The starting design is an antibody Fv set against Selenoprotein W-related protein, with its heavy chain (HC) and light chain (LC) meeting around a short helical stretch and a neighboring loop.

Target: MHVDIEYCVPCGLRDHAIDLQTALLDEYGRDLDGVRLTPDHGGVFRVAADGETVWDKDEEGSIDVDAIVSRIGE

Starting design: VH: QVQLVQSGAEVKKPGSSVKVSCKASGGTINDVITSWVRQAPGQGLEYLGYIFLLDDFINYNEKFKGRVTITADKSTSTAYMELSSLRSEDTAVYYCARGGDEGSSYYRPMGVWGQGTMVTVSS VL: DVVMTQSPLSLPVTLGQPASISCRSSQSVLDSFGDNFLNWFQQRPGQSPRRLIYKGSNRDSGVPDRFSGSGSGTDFTLKISRVEAEDVGVYYCMQYMYVPFTFGQGTKLEIK

A model of the two together, with the target as the first chain:
Amino acid sequence: MHVDIEYCVPCGLRDHAIDLQTALLDEYGRDLDGVRLTPDHGGVFRVAADGETVWDKDEEGSIDVDAIVSRIGE
Amino acid sequence: QVQLVQSGAEVKKPGSSVKVSCKASGGTINDVITSWVRQAPGQGLEYLGYIFLLDDFINYNEKFKGRVTITADKSTSTAYMELSSLRSEDTAVYYCARGGDEGSSYYRPMGVWGQGTMVTVSS
Amino acid sequence: DVVMTQSPLSLPVTLGQPASISCRSSQSVLDSFGDNFLNWFQQRPGQSPRRLIYKGSNRDSGVPDRFSGSGSGTDFTLKISRVEAEDVGVYYCMQYMYVPFTFGQGTKLEIK
């Protein structure tokens, strides 16, 4: 499974992206093929697993690391 | 506190290139957004692009269509902006500006400004 | 590109009186967390720009409290409660929600 975390740089969301990457590797390490961080703009924070969106900040209204980690494992 | 010191004024011919440097003094550019902005005589401010070294990430204003190249040297805390294929309308003061001094605000653009570099393009 | 429109473009003010500058964006610069990605800058004659306000309403360190920013989404206002001689210059709004970052045209503040 490849996870992609897209985050808005000037929004200050890099730390959230790194925290999520760390949490995913801690939980699933051997079961993941990688966790990619993708810089972007426009208020984005979007998490995709094998191209399927799992979390979108604009839809969810938050960044919940534990909830995102749980969804990845579903 | 942090100061941005830019290279000196330049006079260039049309079709040539210019490379402007921006060195951080009393701090670094390694963990902040560093932006480039220009101002033609008597005109407003225009964004050229930024570099964020932690993510190895660069954004360019597409208006310049590859004429602008932004680079940096972490070891010297110096950013560079090169503008190629110069035209007379590129005559402007070129500014570098970095994220603010506060750690939690380093993402917020243009908190500290360089003194500006006058680039004059004339035949 | 997001177009930033300032009004007025020229603002003569009597010393000690209030001043108000409007900035409108062609797209909302408000994110889903409630932050507005809009800065205000002051450029005194012959000087580099200086950031006054970040995220629409937050004063930078060292900016006098007579400066205040308000508004959200597409409509923003910079106010100076009592204009002083040192406030002469050009004021710019800038959005940084989207790339390229874009500035308003500038508002030239003068003492009349």
């Amino acid at each position: 499974m490849h996870v992609d975390i897209e985050y808005c740089v000037p929004c200050g969301l890099r730390d959230h992206a790194i925290d999520l990457q760390t949490a995913l590797l801690d939980e699933y390490g051997r079961d993941l093929d990688g966790v990619r961080l993708t810089p972007d703009h426009g208020g984005v924070f979007r998490v995709a697993a094998d191209g399927e969106t799992v979390w979108d900040k604009d839809e969810e209204g938050s960044i919940d690391v534990d909830a995102i980690v749980s969804r990845i494992g579903e | 506190q942090v100061q941005l010191v830019q290279s000196g004024a330049e006079v260039k011919k049309p079709g040539s290139s210019v490379k402007v440097s921006c060195k951080a003094s009393g701090g670094t550019i390694n963990d902040v957004i560093t932006s480039w902005v220009r101002q033609a005589p008597g005109q407003g401010l225009e964004y050229l692009g930024y570099i964020f070294l932690l993510d190895d990430f660069i954004n360019y204003n597409e208006k310049f269509k590859g004429r602008v190249t932004i680079t940096a040297d972490k070891s010297t805390s110096t950013a560079y902006m090169e503008l190629s294929s110069l035209r007379s309308e590129d005559t402007a003061v070129y500014y570098c500006a970095r994220g603010g001094d506060e750690g939690s605000s380093y993402y917020r653009p243009m908190g500290v400004w360089g003194q500006g570099t006058m680039v004059t393009v004339s035949s | 590109d997001v177009v930033m429109t300032q009004s007025p473009l020229s603002l003569p003010v009597t010393l000690g009186q209030p001043a108000s500058i409007s900035c409108r964006s062609s797209q909302s610069v408000l994110d889903s967390f409630g932050d507005n990605f809009l800065n205000w800058f002051q450029q005194r004659p012959g000087q580099s720009p200086r950031r006054l306000i970040y995220k629409g309403s937050n004063r930078d360190s060292g900016v006098p409290d007579r400066f205040s920013g308000s508004g959200s989404g597409t409509d923003f206002t910079l106010k100076i409660s009592r204009v002083e001689a040192e406030d002469v210059g050009v004021y710019y709004c800038m959005q940084y929600m989207y790339v390229p970052f874009t500035f308003g045209q500038g508002t030239k503040l003068e003492i009349k």

Numbering is sequential along each chain. Binder residues carry HC or LC, and unmarked residues are the target's. The HC covers Val9, Arg14 and Pro39, both chains touch Pro10 and His41, and the LC reaches Cys11, Gly42, Lys57 and Asp58. All structures and binding outcomes here are computer predictions, not measurements. Each step modifies the parent, the best design so far.

## Step 1: LC 31, 33, 37

LC Asp31 forms a salt bridge with Lys57, LC Phe33 lies against Lys57, Ser62 and Ile63, and LC Phe37 touches Cys11. What follows from LC Asp31→Ser/Phe33→Val/Phe37→Met?

Predicted binding is about the same, so the parent stays. LC Ser31 and LC Met37 touch Cys11, while LC Val33 finds Leu13 and His16. This packing may offset losing the salt bridge and the hydrogen bonds from LC Ser32.

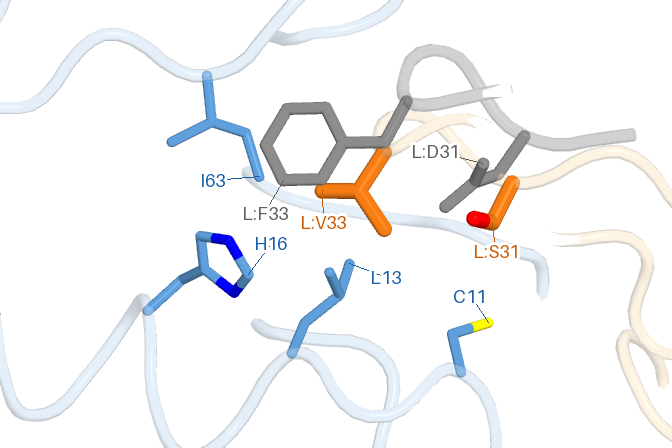
LC Phe33→Val/Asp31→Ser near Cys11, Leu13, His16 and Ile63, with the parent overlaid on the new pose (old side chains gray, new orange, target blue). Throughout, dashed lines are the polar contacts of just the one model drawn; only those that persist from model to model count as bonds in the text.

## Step 2: HC 57, 107 and LC 97

HC Phe57 contacts Val9, Pro39 and His41; HC Tyr107, Pro10 and Gly12; LC Met97, Gly42 and Gly43. How does HC Phe57→Leu/Tyr107→His with LC Met97→Leu fare?

It outperforms the parent in silico and replaces it. HC Leu57 keeps Val9 and Pro39, HC His107 adds Cys11, and LC Leu97 preserves a backbone hydrogen bond with Gly42. More compact side chains may fit better, though no single change can be credited.

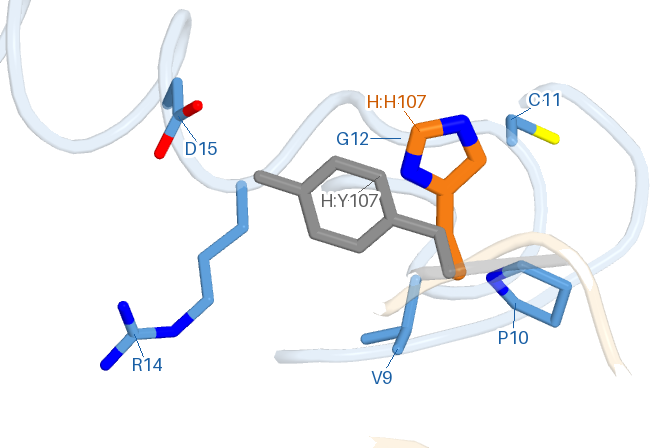
HC Tyr107→His beside Pro10, Cys11 and Gly12.

## Step 3: HC 52 and LC 33, 96

HC Phe52 rests on Val9 and Arg14, LC Phe33 on Lys57 and Gly61 through Ile63, and LC Tyr96 on Pro10. What about HC Phe52→Tyr with LC Phe33→Tyr/Tyr96→Leu?

The combination is predicted to be strongly deleterious. No reliable pose emerges, so contacts cannot explain why.

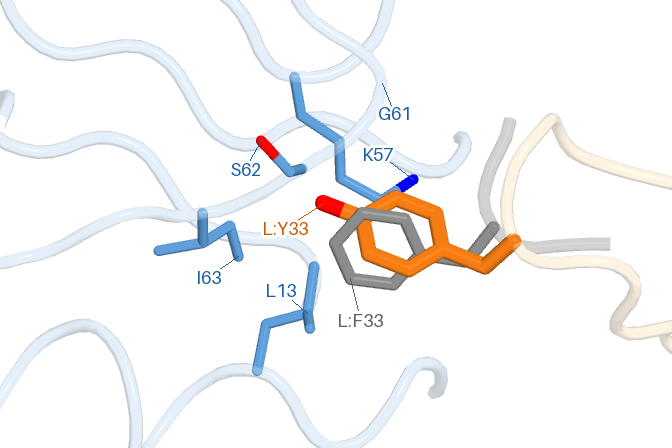
LC Phe33→Tyr overlaid on the parent's pose, near Lys57, Ser62 and Ile63.

## Step 4: Aspartate at LC 32

LC Ser32 hydrogen-bonds to both Lys57 and Asp58. What does LC Ser32→Asp do?

It is predicted to weaken binding greatly. The aspartate forms a salt bridge with Lys57 but sits close to Asp58, where repulsion and the lost hydrogen bonds probably outweigh the gain.

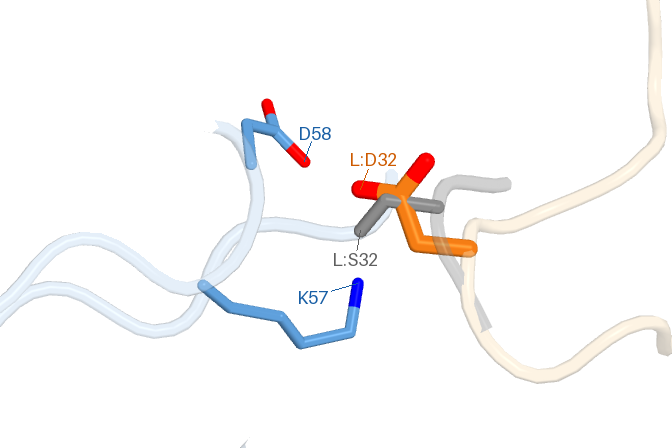
LC Ser32→Asp beside Lys57 and Asp58.

## Step 5: Tryptophan at LC 32

And if that same partner of Lys57 and Asp58 becomes large and uncharged, through LC Ser32→Trp?

The variant underperforms badly in silico and cannot be placed with confidence. An indole may be too bulky for a site that suits a small hydroxyl.

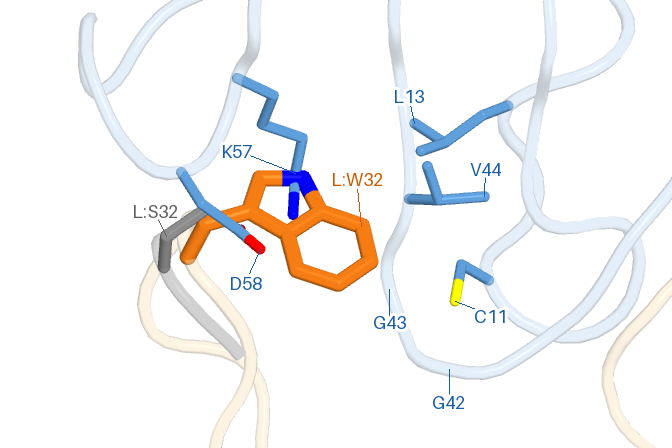
LC Ser32→Trp overlaid on the parent's pose, near Gly43, Lys57 and Asp58.

## Step 6: LC 33

LC Phe33 spans Lys57, Gly61, Ser62 and Ile63. What comes of LC Phe33→Leu?

This change is predicted to strengthen binding and is carried forward. Leucine touches only Lys57 and Ser62, but LC Ser32 gains a hydrogen bond to the Lys57 backbone, and HC Tyr50 reaches Pro10. Removing the ring may let the interface settle closer.

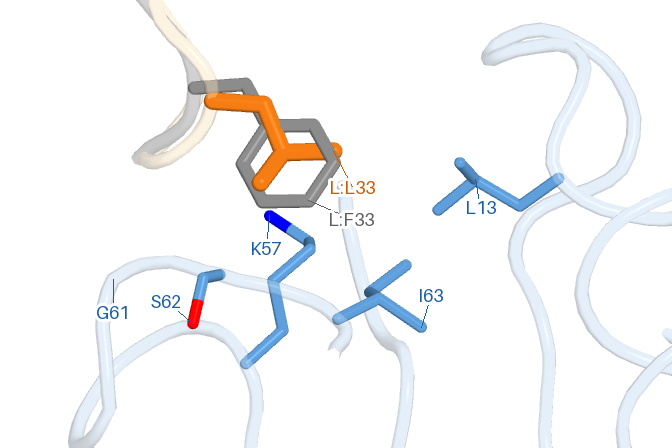
LC Phe33→Leu beside Lys57, Gly61, Ser62 and Ile63.

## Step 7: HC 107 and LC 37, 97

HC His107 covers Pro10 through Gly12 and hydrogen-bonds to the Pro10 backbone; LC Phe37 meets Cys11, and LC Leu97 meets Gly42. Where does HC His107→Tyr with LC Phe37→Leu/Leu97→Met lead?

Predicted binding weakens sharply. HC Tyr107 touches only Gly12, LC Leu37 retains Cys11, and LC Met97 keeps just its backbone bond. HC Tyr50 also loses His41, suggesting a disturbance beyond the changed sites.

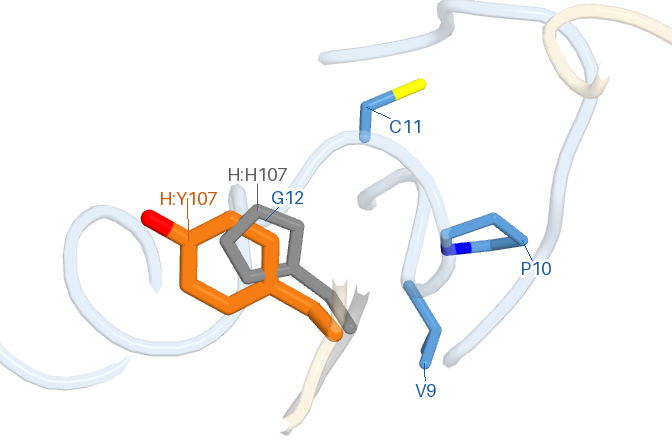
HC His107→Tyr near Val9 through Gly12.

## Step 8: HC 54 and LC 97, 99

HC Leu54 leans on Arg14, LC Leu97 on Gly42, and LC Val99 on His41. What happens with the more polar HC Leu54→Gln and LC Leu97→Asn/Val99→His?

They underperform by a wide margin in silico. HC Gln54 and LC His99 keep their partners, but LC Asn97 only grazes Gly42 and Gly43. The likely costs are its lost backbone bond and the separation of HC Tyr50 from His41.

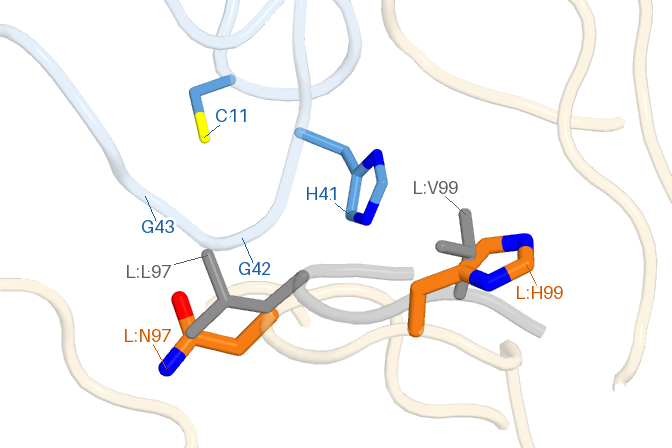
LC Leu97→Asn/Val99→His beside His41, Gly42 and Gly43.

## Step 9: LC 101

LC Phe101 sits against Pro10. How does LC Phe101→Ile compare?

It is predicted to be deleterious. Isoleucine makes no lasting target contact, and packing is lost between HC Tyr50 and His41 and between LC Leu97 and Gly42. Aromatic faces pair well with proline, and isoleucine probably lacks the reach.

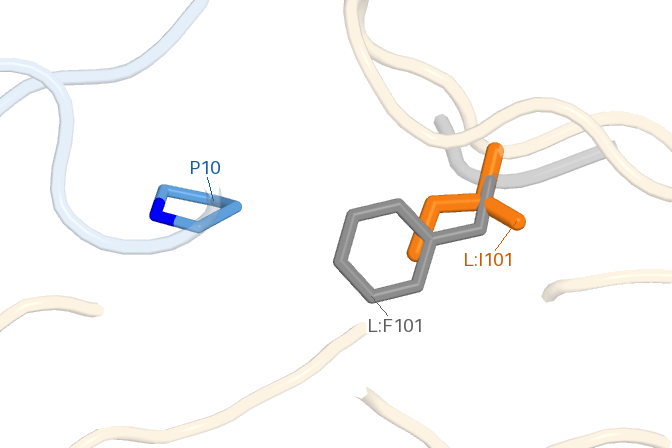
LC Phe101→Ile beside Pro10.

## Step 10: HC 55 and LC 32, 97

HC Asp55 pairs with Arg14, hydrogen-bonds to Tyr7 and touches Pro39. LC Ser32 bonds to Lys57 and Asp58, and LC Leu97 to Gly42. What of HC Asp55→Tyr with LC Ser32→Trp/Leu97→Gln?

Much weaker binding is predicted, without a dependable pose. The tryptophan could suffice, given step 5, so the other changes cannot be judged.

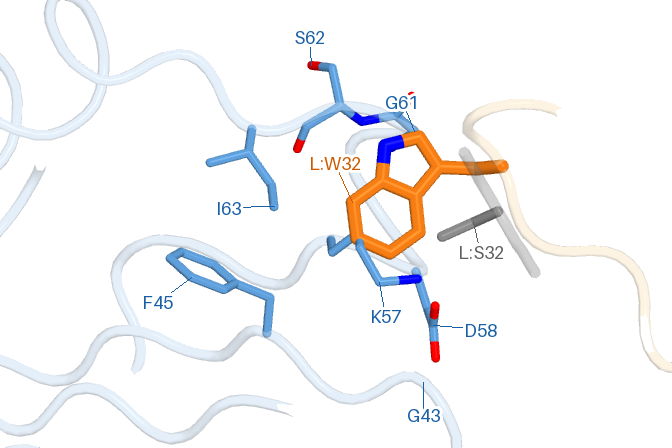
LC Ser32→Trp overlaid on the parent's pose, near Phe45, Lys57 and Asp58.

## Step 11: HC 55, 107, 108

HC Asp55 engages Tyr7, Arg14 and Pro39, HC His107 lines Pro10 through Gly12, and HC Arg108 has no consistent target partner. What does HC Asp55→Glu/His107→Tyr/Arg108→Asn bring?

This set underperforms in silico. HC Glu55 keeps Tyr7 and Arg14 but loses Pro39, HC Tyr107 retains only Gly12, and HC Asn108 stays unengaged. HC Tyr106 also loses its bond to the Arg14 backbone, so small losses may be adding up.

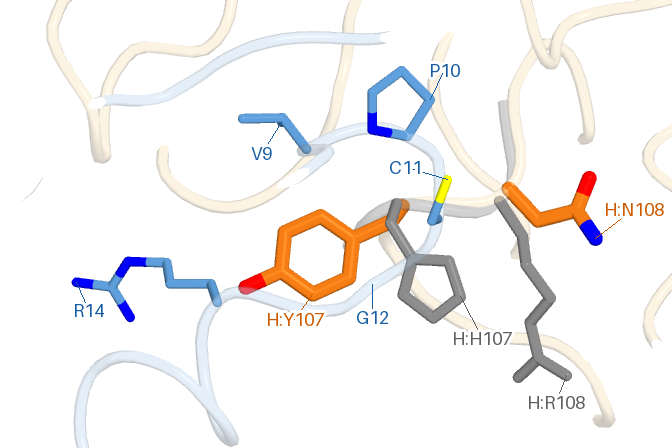
HC His107→Tyr/Arg108→Asn with Pro10, Gly12 and Arg14.

## Step 12: HC 50, 55 and LC 31

HC Tyr50 hydrogen-bonds to His41, while HC Asp55 and LC Asp31 pair with Arg14 and Lys57, respectively. How does HC Tyr50→Phe/Asp55→Thr with LC Asp31→Gly perform?

It is predicted to be highly deleterious, and its pose is uncertain. Removing a hydroxyl and both charges plausibly costs polar anchors, though their shares are unknown.

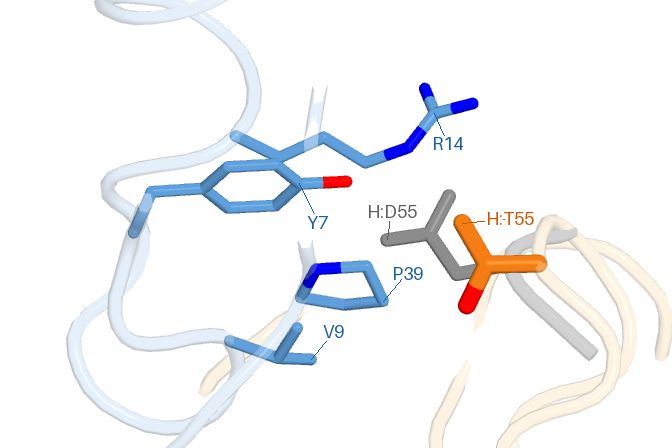
HC Asp55→Thr overlaid on the parent's pose, near Tyr7, Arg14 and Pro39.

## Step 13: LC 32, 33, 37

LC Ser32 holds Lys57 and Asp58, LC Leu33 touches Lys57 and Ser62, and LC Phe37 covers Cys11. What results from LC Ser32→Arg/Leu33→Phe/Phe37→Leu?

In silico, it falls far below the parent. LC Arg32 forms a salt bridge with Asp58, LC Phe33 extends to Leu13 and His16, and LC Leu37 keeps Cys11. However, LC Asp31 loses its bridge to Lys57, perhaps because larger neighbors displace the loop.

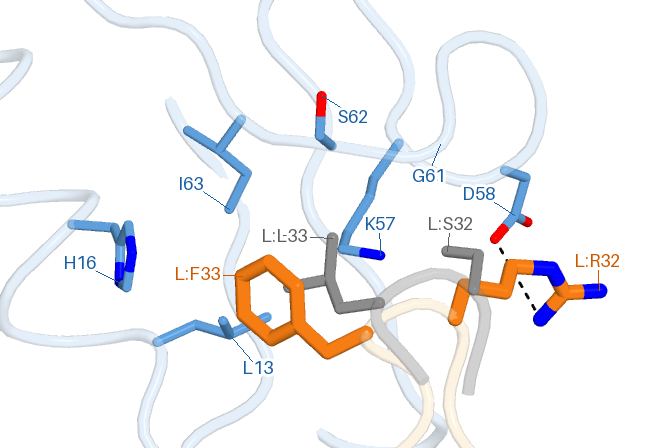
LC Ser32→Arg/Leu33→Phe near Leu13, His16, Lys57 and Asp58.

## Step 14: HC 102

HC Glu102 makes no persistent contact with the target. Does HC Glu102→Asp matter?

The change is predicted to be neutral and is not kept. Aspartate preserves the charge and likewise finds no partner, which probably explains the result.

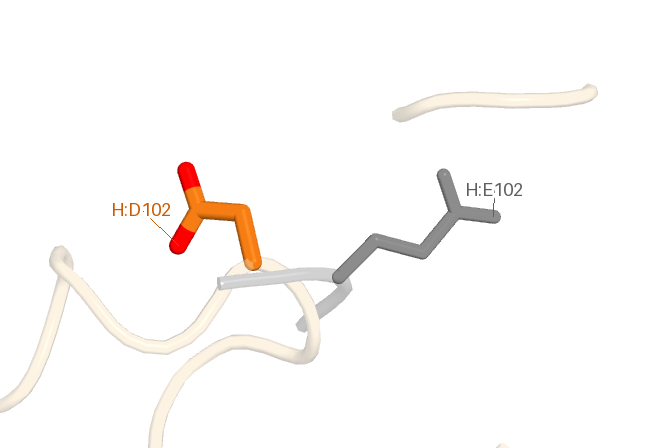
HC Glu102→Asp, with no target residue close enough to draw.

## Step 15: HC 57 and LC 97, 101

In the current parent, HC Leu57 touches Val9 and His41; LC Leu97, Gly42; LC Phe101, Pro10. What is the effect of HC Leu57→Val with LC Leu97→Ile/Phe101→Tyr?

Binding is predicted to weaken greatly. HC Val57 touches only Pro39, LC Ile97 adds Cys11 and Gly43, and LC Tyr101 stays on Pro10. Yet Pro10 loses its packing with HC Tyr50 and LC Tyr96 and its bond to HC His107, suggesting a loosened pocket.

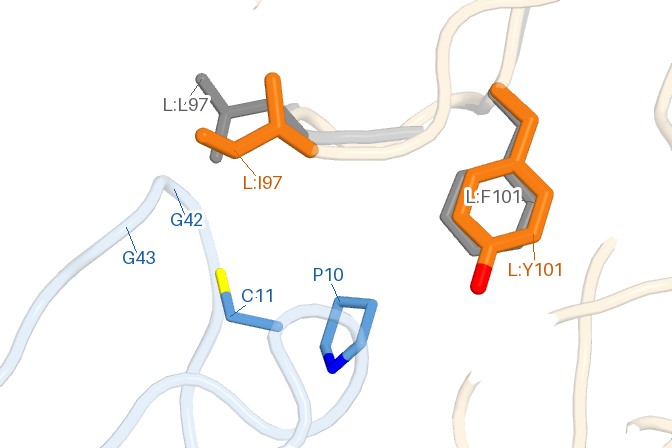
LC Leu97→Ile/Phe101→Tyr near Pro10, Cys11, Gly42 and Gly43.

## Step 16: HC 107

HC His107 lies along Pro10, Cys11 and Gly12, bonding to the Pro10 backbone. What does HC His107→Tyr do alone?

It roughly matches the parent in silico, and histidine stays. Tyrosine keeps the packing without the hydrogen bond, while HC Tyr106 gains Val9. That bond thus seems dispensable, and this change alone is unlikely to explain steps 7 and 11.

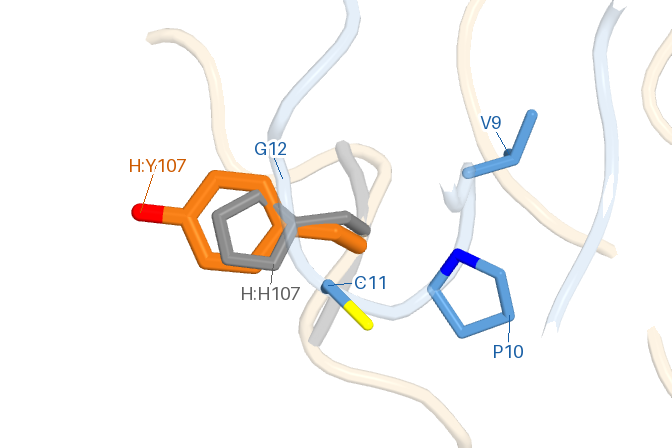
HC His107→Tyr beside Val9, Pro10, Cys11 and Gly12.

## Step 17: HC 52, 106, 107

HC Phe52 contacts Val9 and Arg14; HC Tyr106, Gly12 and Arg14; HC His107, Pro10 through Gly12. How does HC Phe52→Ile/Tyr106→Ser/His107→Leu turn out?

It underperforms severely in silico. HC Ile52 and HC Leu107 touch only Val9, and HC Ser106 disengages. Losing these rings together probably leaves the helical stretch poorly covered.

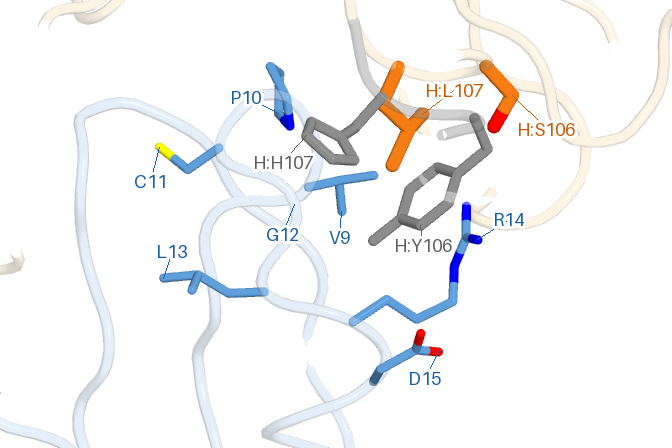
HC His107→Leu/Tyr106→Ser near Val9 through Asp15.

## The resulting design

The best design comes from step 6 and carries HC Phe57→Leu/Tyr107→His with LC Phe33→Leu/Met97→Leu. It far outperforms the start in silico, with a confidently predicted interface.

Final design: VH: QVQLVQSGAEVKKPGSSVKVSCKASGGTINDVITSWVRQAPGQGLEYLGYIFLLDDLINYNEKFKGRVTITADKSTSTAYMELSSLRSEDTAVYYCARGGDEGSSYHRPMGVWGQGTMVTVSS VL: DVVMTQSPLSLPVTLGQPASISCRSSQSVLDSLGDNFLNWFQQRPGQSPRRLIYKGSNRDSGVPDRFSGSGSGTDFTLKISRVEAEDVGVYYCMQYLYVPFTFGQGTKLEIK

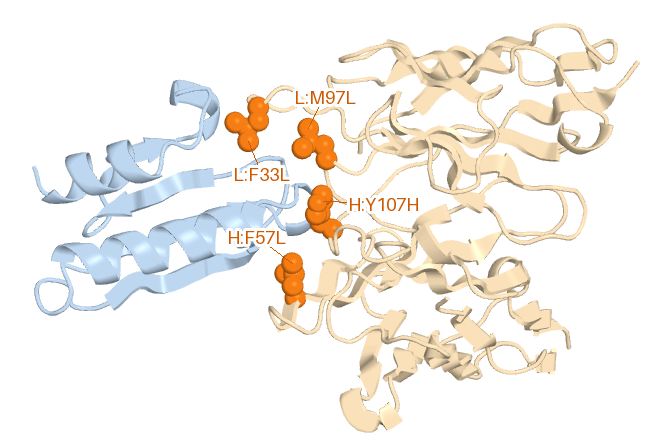
The whole final complex, target pale blue and binder pale orange, with side chains that differ from the start as orange spheres.

## What the target wants

The predictions favor aromatic rings around Val9 through Arg14. The evidence is clearest for LC Phe101 on Pro10, while HC 107 accepts histidine or tyrosine. Support for HC Tyr50, HC Phe52, HC Tyr106, LC Phe37 and LC Tyr96 comes only from combined changes.

The favored designs also keep polar anchors: HC Asp55 to Tyr7 and Arg14, HC Tyr50 to His41, and the LC 97 backbone to Gly42. Beside Lys57 and Asp58, the predictions prefer a small serine at LC 32 and leucine over phenylalanine at LC 33. The leucines at HC 57 and LC 97 are favored as part of a group.

They disfavor negative charge or bulk at LC 32, isoleucine in place of the LC 101 ring, and removing several polar anchors or heavy-chain rings at once.